# Changing an antibody Fv against RaiA

The target was the bacterial ribosome-associated translation inhibitor RaiA.

Target sequence: MEIKIHSAVSINKGFEEYIKDKFDRLKKFLFDEGGAEFHIKKEGSVYISEIKIHSKSHNIFIKEEDNDINKSVEKLFDRAKEQTRKMHDKVVARNKI

Starting Fv, numbered sequentially along each chain: VH: EVQLQQSGVELVRAGSSVKMSCKASGYTFTDYRMNWVKQRPGQGLEWIGYNRPFLGDTTYNEKFKGKTTLTVDKSSNTAYMQLRSLTSEDSAVYFCARIAIGYDGIRLDYWGQGTTLTVSS VL: DIQMTQIPSSLSASLGDRVSISCRASQDIEKNLNWYQQKPDGTIKLLIYFASNLYSGVPSRFSGSGSGTDYSLTISNLEQEDIATYFCQQVEDTPYTFGGGTKLEIK

Here is the predicted structure of the unmutated complex.
């Protein structure tokens, strides 16, 4: 399971490592299937970040923004973590029978 | 306040092993990687490797892969480094340091005070 | 492995001087270069990251510059507290190698 990174701002290994590290933290709640796409762009003074996570069971789409690129991405992955954890818990509960 | 408190001075015999600790406070332990660095007396710094506490994995400098084992205990916010088959070449000061990652790259933003290891015959 | 060559290995200067320390990488590291200060008591602190970003709480007399393979740390208005050994580190690719260090002394 890998994340595809689409960036309209300058990108280097440090930024890629940052995004991949954030996504790796979500993988614990994904059943090792599906994929993800990350987008980042700047509009005026605002950095807009988006993630789309798709699997057999569920699709998650989250969009965040902040004047600070690190905060935009952090908020995005905080929400993604919460939603992937909720989805994971629902799937686990359905399979207990 | 971020703090990394390392274990005390170690004096050990050649051929044995030692395990030193790095206790983190003032931040969420699992949000950052924990890095280890070696400094021999009067010499520069050598990068050993890091743990990712949240994921439970480790990345090693190949030079140290057979010598060291890096572990974490999330319940006590503590990172450990074990050195095995000790020789005089292992006598050094060892630092833990937190890795921060962001848009502007990777850096070791907080360092422990160092643990001095002396290996005797 | 990316090799880091740091010069000079030692440096002696007077209070108020402006000094520069050079760090060269064996390949392009795309500004993934940090600078650290090690005080005589052995404590280490981050000064500069991503070649030129001043870390929080670091005096503005410290500055970093460079790109590609060539980087420098500049200390303006040298003060007594700047007696230390300075290290660069590349974080482009593991192992995250350090320069050999520059020991700064004040006359």
């Amino acid at each position: 399971m890998e994340i595809k990174i689409h960036s309209a701002v300058s990108i280097n290994k440090g930024f890629e490592e940052y995004i991949k590290d954030k996504f790796d933290r979500l993988k614990k709640f994904l059943f090792d299937e599906g994929g993800a796409e990350f987008h980042i762009k700047k509009e005026g003074s605002v950095y807009i970040s988006e993630i789309k996570i798709h699997s057999k069971s569920h699709n998650i789409f989250i969009k965040e923004e902040d004047n600070d690129i690190n905060k935009s991405v952090e908020k995005l992955f905080d929400r993604a973590k919460e939603q992937t954890r909720k989805m994971h818990d629902k799937v686990v509960a359905r399979n207990k029978i | 306040e971020v703090q990394l408190q390392q274990s005390g001075v170690e004096l050990v015999r050649a051929g044995s092993s030692v395990k030193m600790s790095c206790k983190a406070s003032g931040y969420t332990f699992t949000d950052y990687r924990m890095n280890w660095v070696k400094q021999r007396p009067g010499q520069g710094l050598e990068w050993i490797g890091y743990n990712r506490p949240f994921l439970g994995d480790t990345t090693y400098n190949e030079k140290f892969k057979g010598k060291t084992t890096l572990t974490v205990d999330k319940s006590s916010n503590t990172a450990y480094m074990q050195l095995r088959s000790l020789t005089s070449e292992d006598s050094a000061v060892y630092f833990c340091a937190r890795i921060a990652i962001g848009y502007d790259g990777i850096r070791l933003d907080y360092w422990g005070q160092g643990t001095t290891l002396t290996v005797s015959s | 492995d990316i090799q880091m060559t740091q010069i000079p290995s030692s440096l002696s200067a007077s209070l108020g001087d402006r000094v520069s320390i050079s760090c060269r990488a064996s390949q392009d590291i795309e500004k993934n270069l940090n600078w650290y200060q090690q005080k005589p008591d052995g404590t280490i602190k981050l000064l500069i990251y991503f070649a030129s970003n001043l870390y929080s709480g670091v005096p503005s007399r410290f500055s970093g510059s460079g790109s590609g393979t060539d980087y420098s740390l500049t200390i303006s208005n040298l003060e007594q507290e700047d007696i230390a050994t300075y290290f660069c580190q590349q974080v482009e690719d593991t192992p995250y190698t350090f320069g050999g260090g520059t020991k700064l002394e004040i006359k």

All the structures and binding outcomes here were computed, and none was measured.

## Trial 1

We began with heavy-chain P53I, F54R and I101H. P53 had no lasting target contact, F54 rested against target R25 and K28 with a backbone hydrogen bond to K28, and I101 lay against target E17 and Y18.

With these changes in place, the Fv was predicted to bind far worse, so the starting sequence remained our working design. No reliable pose emerged. Putting polar groups at hydrophobic contact positions may have hurt, but we could not separate the changes.

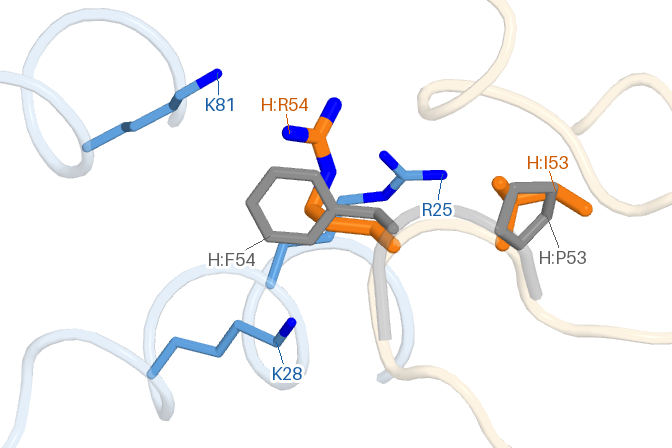
Heavy-chain F54R and P53I laid onto the earlier design's pose near target R25, K28 and K81, with old side chains gray, new ones orange and target residues blue. Throughout, dashed lines are the polar contacts of just the one model drawn; the text counts only contacts that most of the models share.

## Trial 2

Next came heavy-chain R52K. The arginine formed salt bridges with target D21 and D24.

Predicted affinity went down. Yet lysine kept those salt bridges. Elsewhere in the heavy chain, F54 gained contact with target D24 and I106 with target G14, while T30 lost its backbone hydrogen bond to target R25. Charge alone was apparently insufficient, perhaps because arginine's broad guanidinium group spanned the aspartates better than lysine's compact amine.

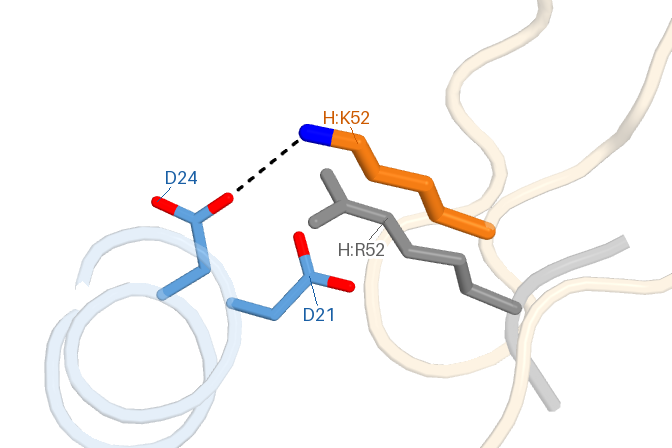
Heavy-chain R52K beside target D21 and D24.

## Trial 3

Here heavy-chain I101H was combined with light-chain N32D and V91L. I101 contacted target E17 and Y18, N32 grazed target G14, and V91 made no consistent contact.

Affinity was estimated to be far lower than that of the working design. The variant could not be placed with confidence. Histidine had now appeared at heavy-chain 101 in two unfavorable combinations, which suggested a poor fit without isolating it.

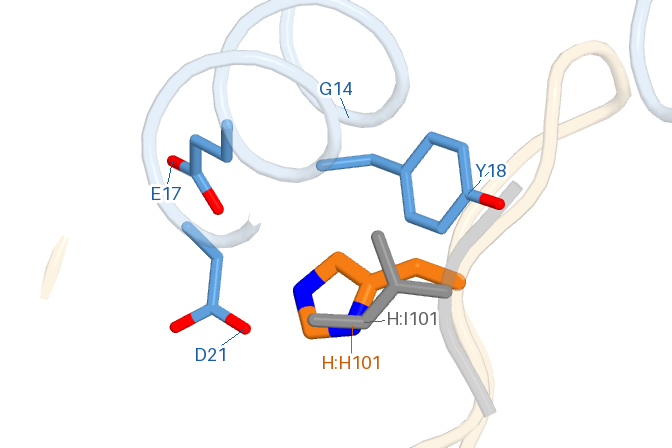
Heavy-chain I101H among target G14, E17, Y18 and D21.

## Trial 4

This trial made one change, heavy-chain F54H, at the ring that leaned on target R25 and K28.

Against the target, the variant was predicted to perform far worse than the working design, and its pose was uncertain. Arginine and lysine carry hydrocarbon stems beneath their charged tips, and those stems probably suited a hydrophobic neighbor better than a polar imidazole.

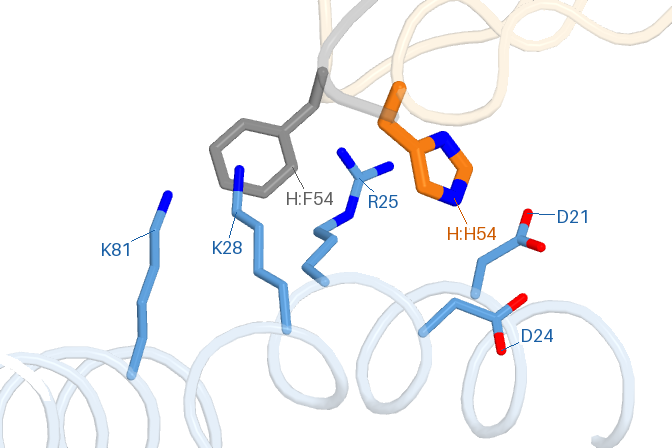
Heavy-chain F54H with target D21, D24, R25, K28 and K81.

## Trial 5

We then saw heavy-chain R52F, G102A and Y103N together. R52 paired with target D21 and D24, and G102 brushed target G14, Y18 and N70. Y103 lay against target F15 and I69, hydrogen-bonded to the backbone of target S10, and made a backbone hydrogen bond to target N70.

The variant showed much poorer predicted binding. There was no dependable complex to inspect. Phenylalanine could not form salt bridges, and asparagine offered little hydrophobic surface, but any of the three changes could have contributed.

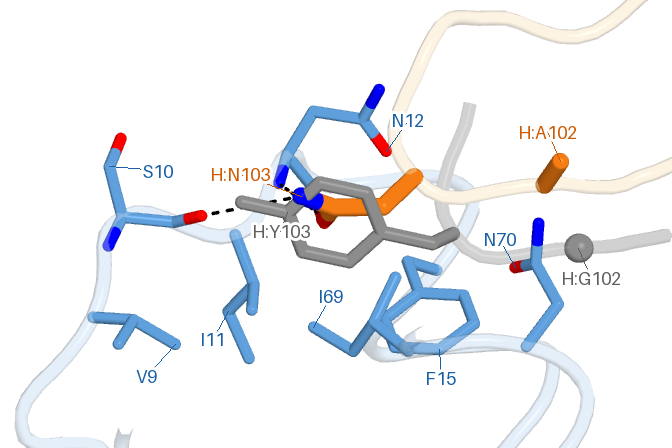
Heavy-chain Y103N and G102A near target S10, F15, I69 and N70.

## Trial 6

The next set was heavy-chain L55F and G102P with light-chain F50L. L55 sat against target D24, G102 lightly touched target G14, Y18 and N70, and F50 met target N12.

When we looked at this set, the predicted call was sharply reduced binding. The pose was unresolved. Proline restricts the backbone and removes its amide hydrogen, so it may have distorted CDR-H3, though the other changes remained suspects.

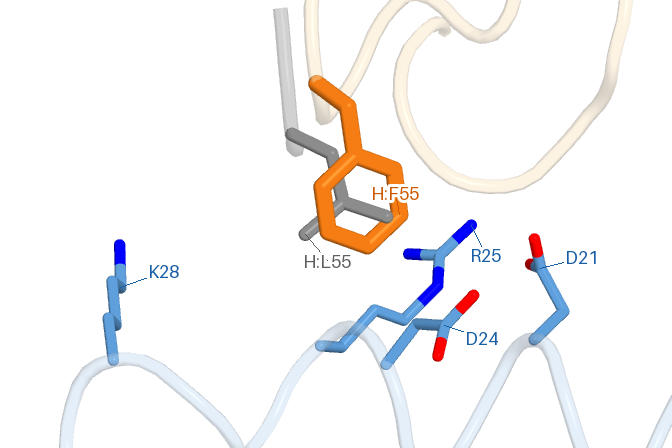
Heavy-chain L55F near target D21, D24, R25 and K28.

## Trial 7

Heavy-chain F54S took us back to the phenylalanine beside target R25 and K28.

With serine in place, the Fv was expected to bind far worse, and it found no convincing pose. Being small and polar, serine presumably left the stems of those target residues uncovered. Like histidine, it pointed toward a need for hydrophobic bulk here.

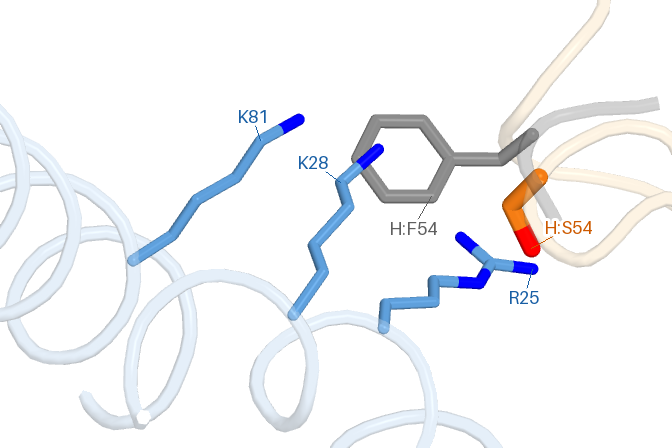
Heavy-chain F54S beside target R25, K28 and K81.

## Trial 8

Three neighbors changed at once: heavy-chain I101L, G102P and Y103E. I101 met target E17 and Y18, G102 skimmed target G14, Y18 and N70, and Y103 engaged target S10, F15, I69 and N70.

Predicted affinity went down steeply. No trustworthy contacts could be assigned. Proline may have bent the loop, or glutamate may have put a charge against hydrophobic target F15 and I69. We could not judge any of the three individually.

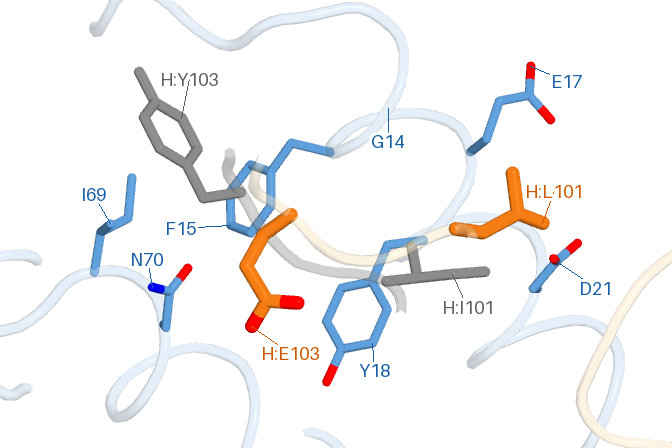
Heavy-chain Y103E and I101L near target F15, E17, Y18, I69 and N70.

## Trial 9

Heavy-chain R52N replaced the arginine that bridged target D21 and D24.

Affinity was estimated to be far below that of the working design, with no credible placement on the target. Asparagine, short and neutral, could not preserve salt bridges. Given the milder loss with lysine, both charge and reach seemed to matter.

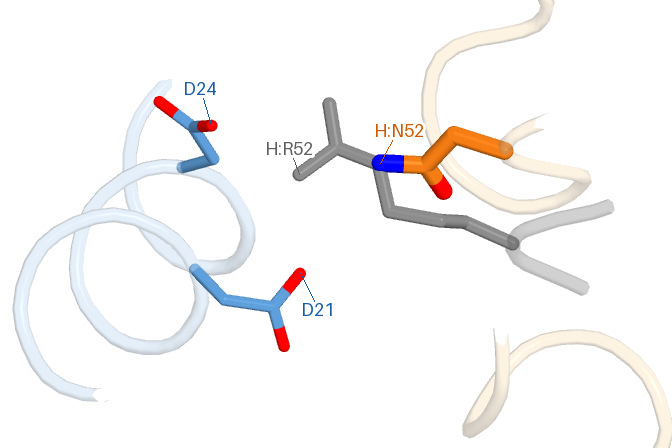
Heavy-chain R52N with target D21 and D24.

## Trial 10

This trial joined heavy-chain R52I and Y103F with light-chain D93E. R52 paired with target D21 and D24, Y103 contacted target S10, F15, I69 and N70, and D93 only just reached target K13.

The variant was predicted to perform much worse than the working design. Its binding geometry stayed uncertain. Losing the charge at heavy-chain 52 could have been enough, so we learned little about the tyrosine hydroxyl or the longer light-chain acid.

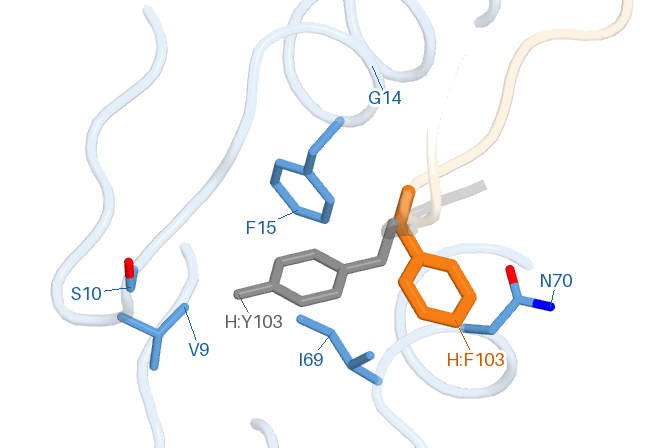
Heavy-chain Y103F near target S10, F15, I69 and N70.

## Trial 11

Next were heavy-chain F54M and I101L with light-chain D93N. F54 rested on target R25 and K28, I101 met target E17 and Y18, and D93 grazed target K13.

The variant showed better predicted binding, and all three changes entered the working design. M54 kept contact with target R25 but let go of K28, L101 lay against target Y18 and D21, and N93 hydrogen-bonded to target K13. Heavy-chain Y103 also gained a backbone hydrogen bond to target N12.

Methionine and leucine plausibly preserved hydrophobic character while adjusting the fit. No single change could take the credit, but an aromatic ring at heavy-chain 54 appeared dispensable in this setting.

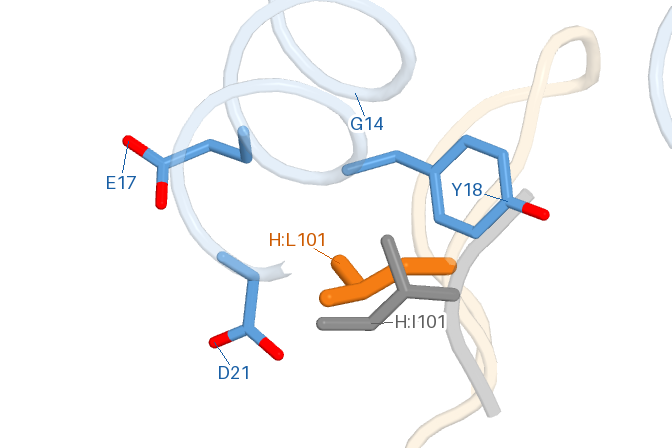
Heavy-chain I101L among target G14, E17, Y18 and D21.

## Trial 12

Heavy-chain L101P then replaced the leucine lying against target Y18 and D21.

The predicted call this time was greatly reduced binding. No well-defined complex emerged. Proline probably lacked leucine's reach toward the target helix, and it may also have constrained the loop.

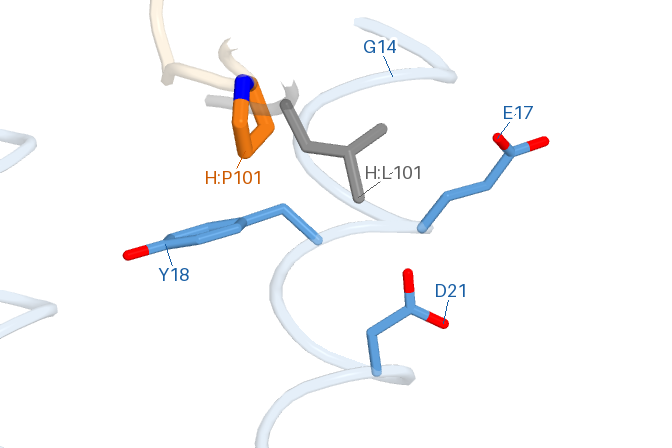
Heavy-chain L101P near target G14, E17, Y18 and D21.

## Trial 13

One position along came heavy-chain G102Y. The glycine made glancing contacts with target N12, G14, F15, Y18 and N70.

With tyrosine in place, the Fv was predicted to bind far worse. Y102 still brushed target N12, G14, F15 and N70, but no longer Y18. The large ring bought no firm contact, and it may have kept the loop from settling close to the target.

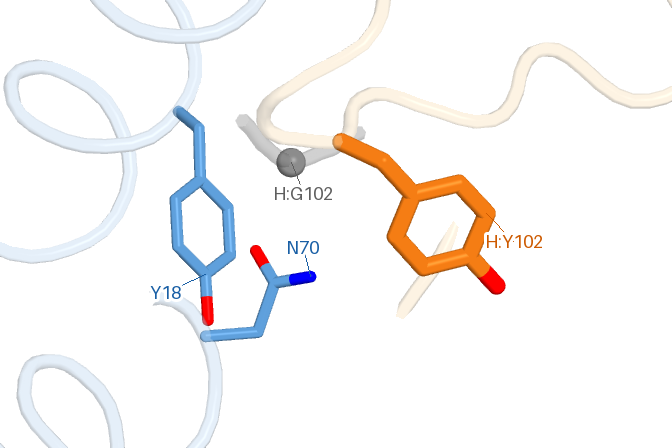
Heavy-chain G102Y beside target Y18 and N70.

## Trial 14

Heavy-chain G102V changed the same glycine, with the same light contacts.

Predicted affinity fell a long way. Valine touched target G14, F15 and N70 only faintly, and contact with target N12 and Y18 disappeared. Even this smaller side chain seemed unwelcome, suggesting either very little room or a backbone shape that favored glycine.

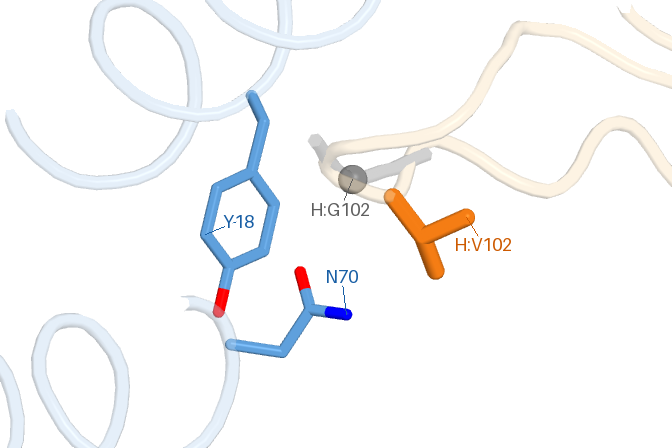
Heavy-chain G102V beside target Y18 and N70.

## Trial 15

Heavy-chain D104E lengthened an aspartate that made only marginal contact with target N12 and N70.

Affinity was estimated to be far higher than that of the working design, and the change was carried forward. E104 hydrogen-bonded to target N70. Heavy-chain G102 gained a backbone-to-backbone hydrogen bond with target G14, and heavy-chain I106 settled against target K13, while light-chain N93 lost its hydrogen bond to that lysine.

Since the charge was unchanged, the likely explanation was reach. An extra methylene may have let the carboxylate meet target N70 while the loop seated more snugly.

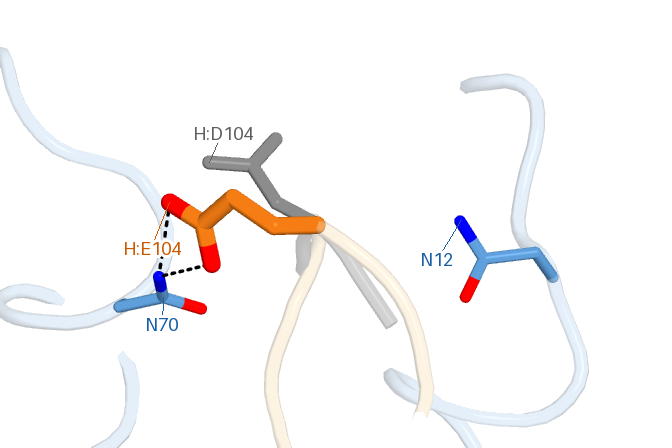
Heavy-chain D104E with target N12 and N70.

## Trial 16

Heavy-chain D31Q and G102K came with light-chain N32H. D31 formed a salt bridge with target R25, the G102 backbone hydrogen-bonded to the backbone of target G14 and F15, and N32 skimmed target N12, K13 and G14.

The variant was predicted to perform far worse than the working design and was set aside. It gave no reliable pose. Lysine may have crowded the close backbone approach, and glutamine removed a charge partner for target R25, but the individual effects were unknown.

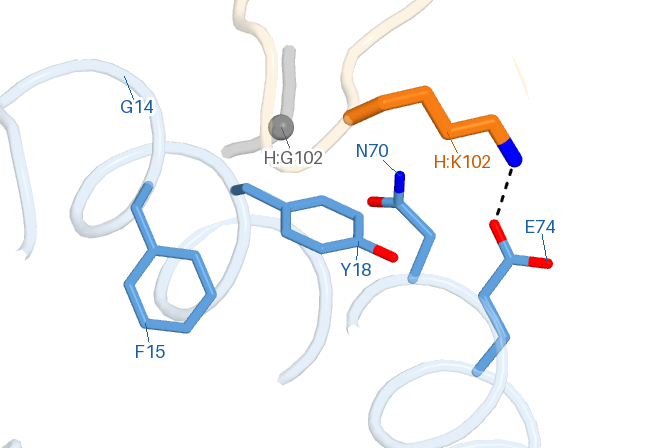
Heavy-chain G102K near target G14, F15, Y18, N70 and E74.

## What the predictions favored

The best design came from trial 15 and was predicted to bind far better than the start, with a confidently modelled interface. It carried heavy-chain F54M, I101L and D104E, plus light-chain D93N.

Final sequence: VH: EVQLQQSGVELVRAGSSVKMSCKASGYTFTDYRMNWVKQRPGQGLEWIGYNRPMLGDTTYNEKFKGKTTLTVDKSSNTAYMQLRSLTSEDSAVYFCARIALGYEGIRLDYWGQGTTLTVSS VL: DIQMTQIPSSLSASLGDRVSISCRASQDIEKNLNWYQQKPDGTIKLLIYFASNLYSGVPSRFSGSGSGTDYSLTISNLEQEDIATYFCQQVENTPYTFGGGTKLEIK

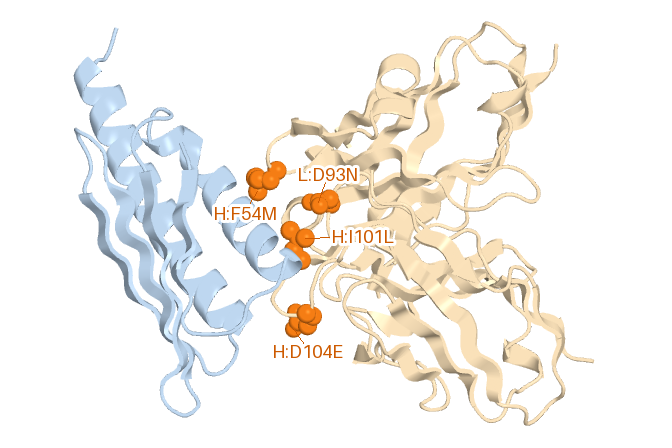
The whole final complex, with the target pale blue, the binder pale orange and side chains that differ from the start as orange spheres.

So what did RaiA want from a binder? The predictions favored an interface carried mostly by the heavy chain, with charges matched along a target helix. Heavy-chain R33 paired with target E17 and D21, heavy-chain R52 with target D21 and D24, and heavy-chain D31 with target R25. Of these, only position 52 was changed alone, and there even lysine fell short of arginine.

Beside those charges, they favored sizeable hydrophobic side chains: methionine or phenylalanine at heavy-chain 54 against target R25, and leucine or isoleucine at heavy-chain 101 against target Y18. Further along that chain, they favored glycine at 102 for a close backbone approach to target G14 and F15, and glutamate at 104 to reach target N70. Heavy-chain Y103 covered target F15 and I69, and light-chain F50 met target N12, although neither was changed in isolation.

The predictions argued against removing the heavy-chain arginine at 52, putting a polar residue at 54 or proline at 101, and adding bulk at 102.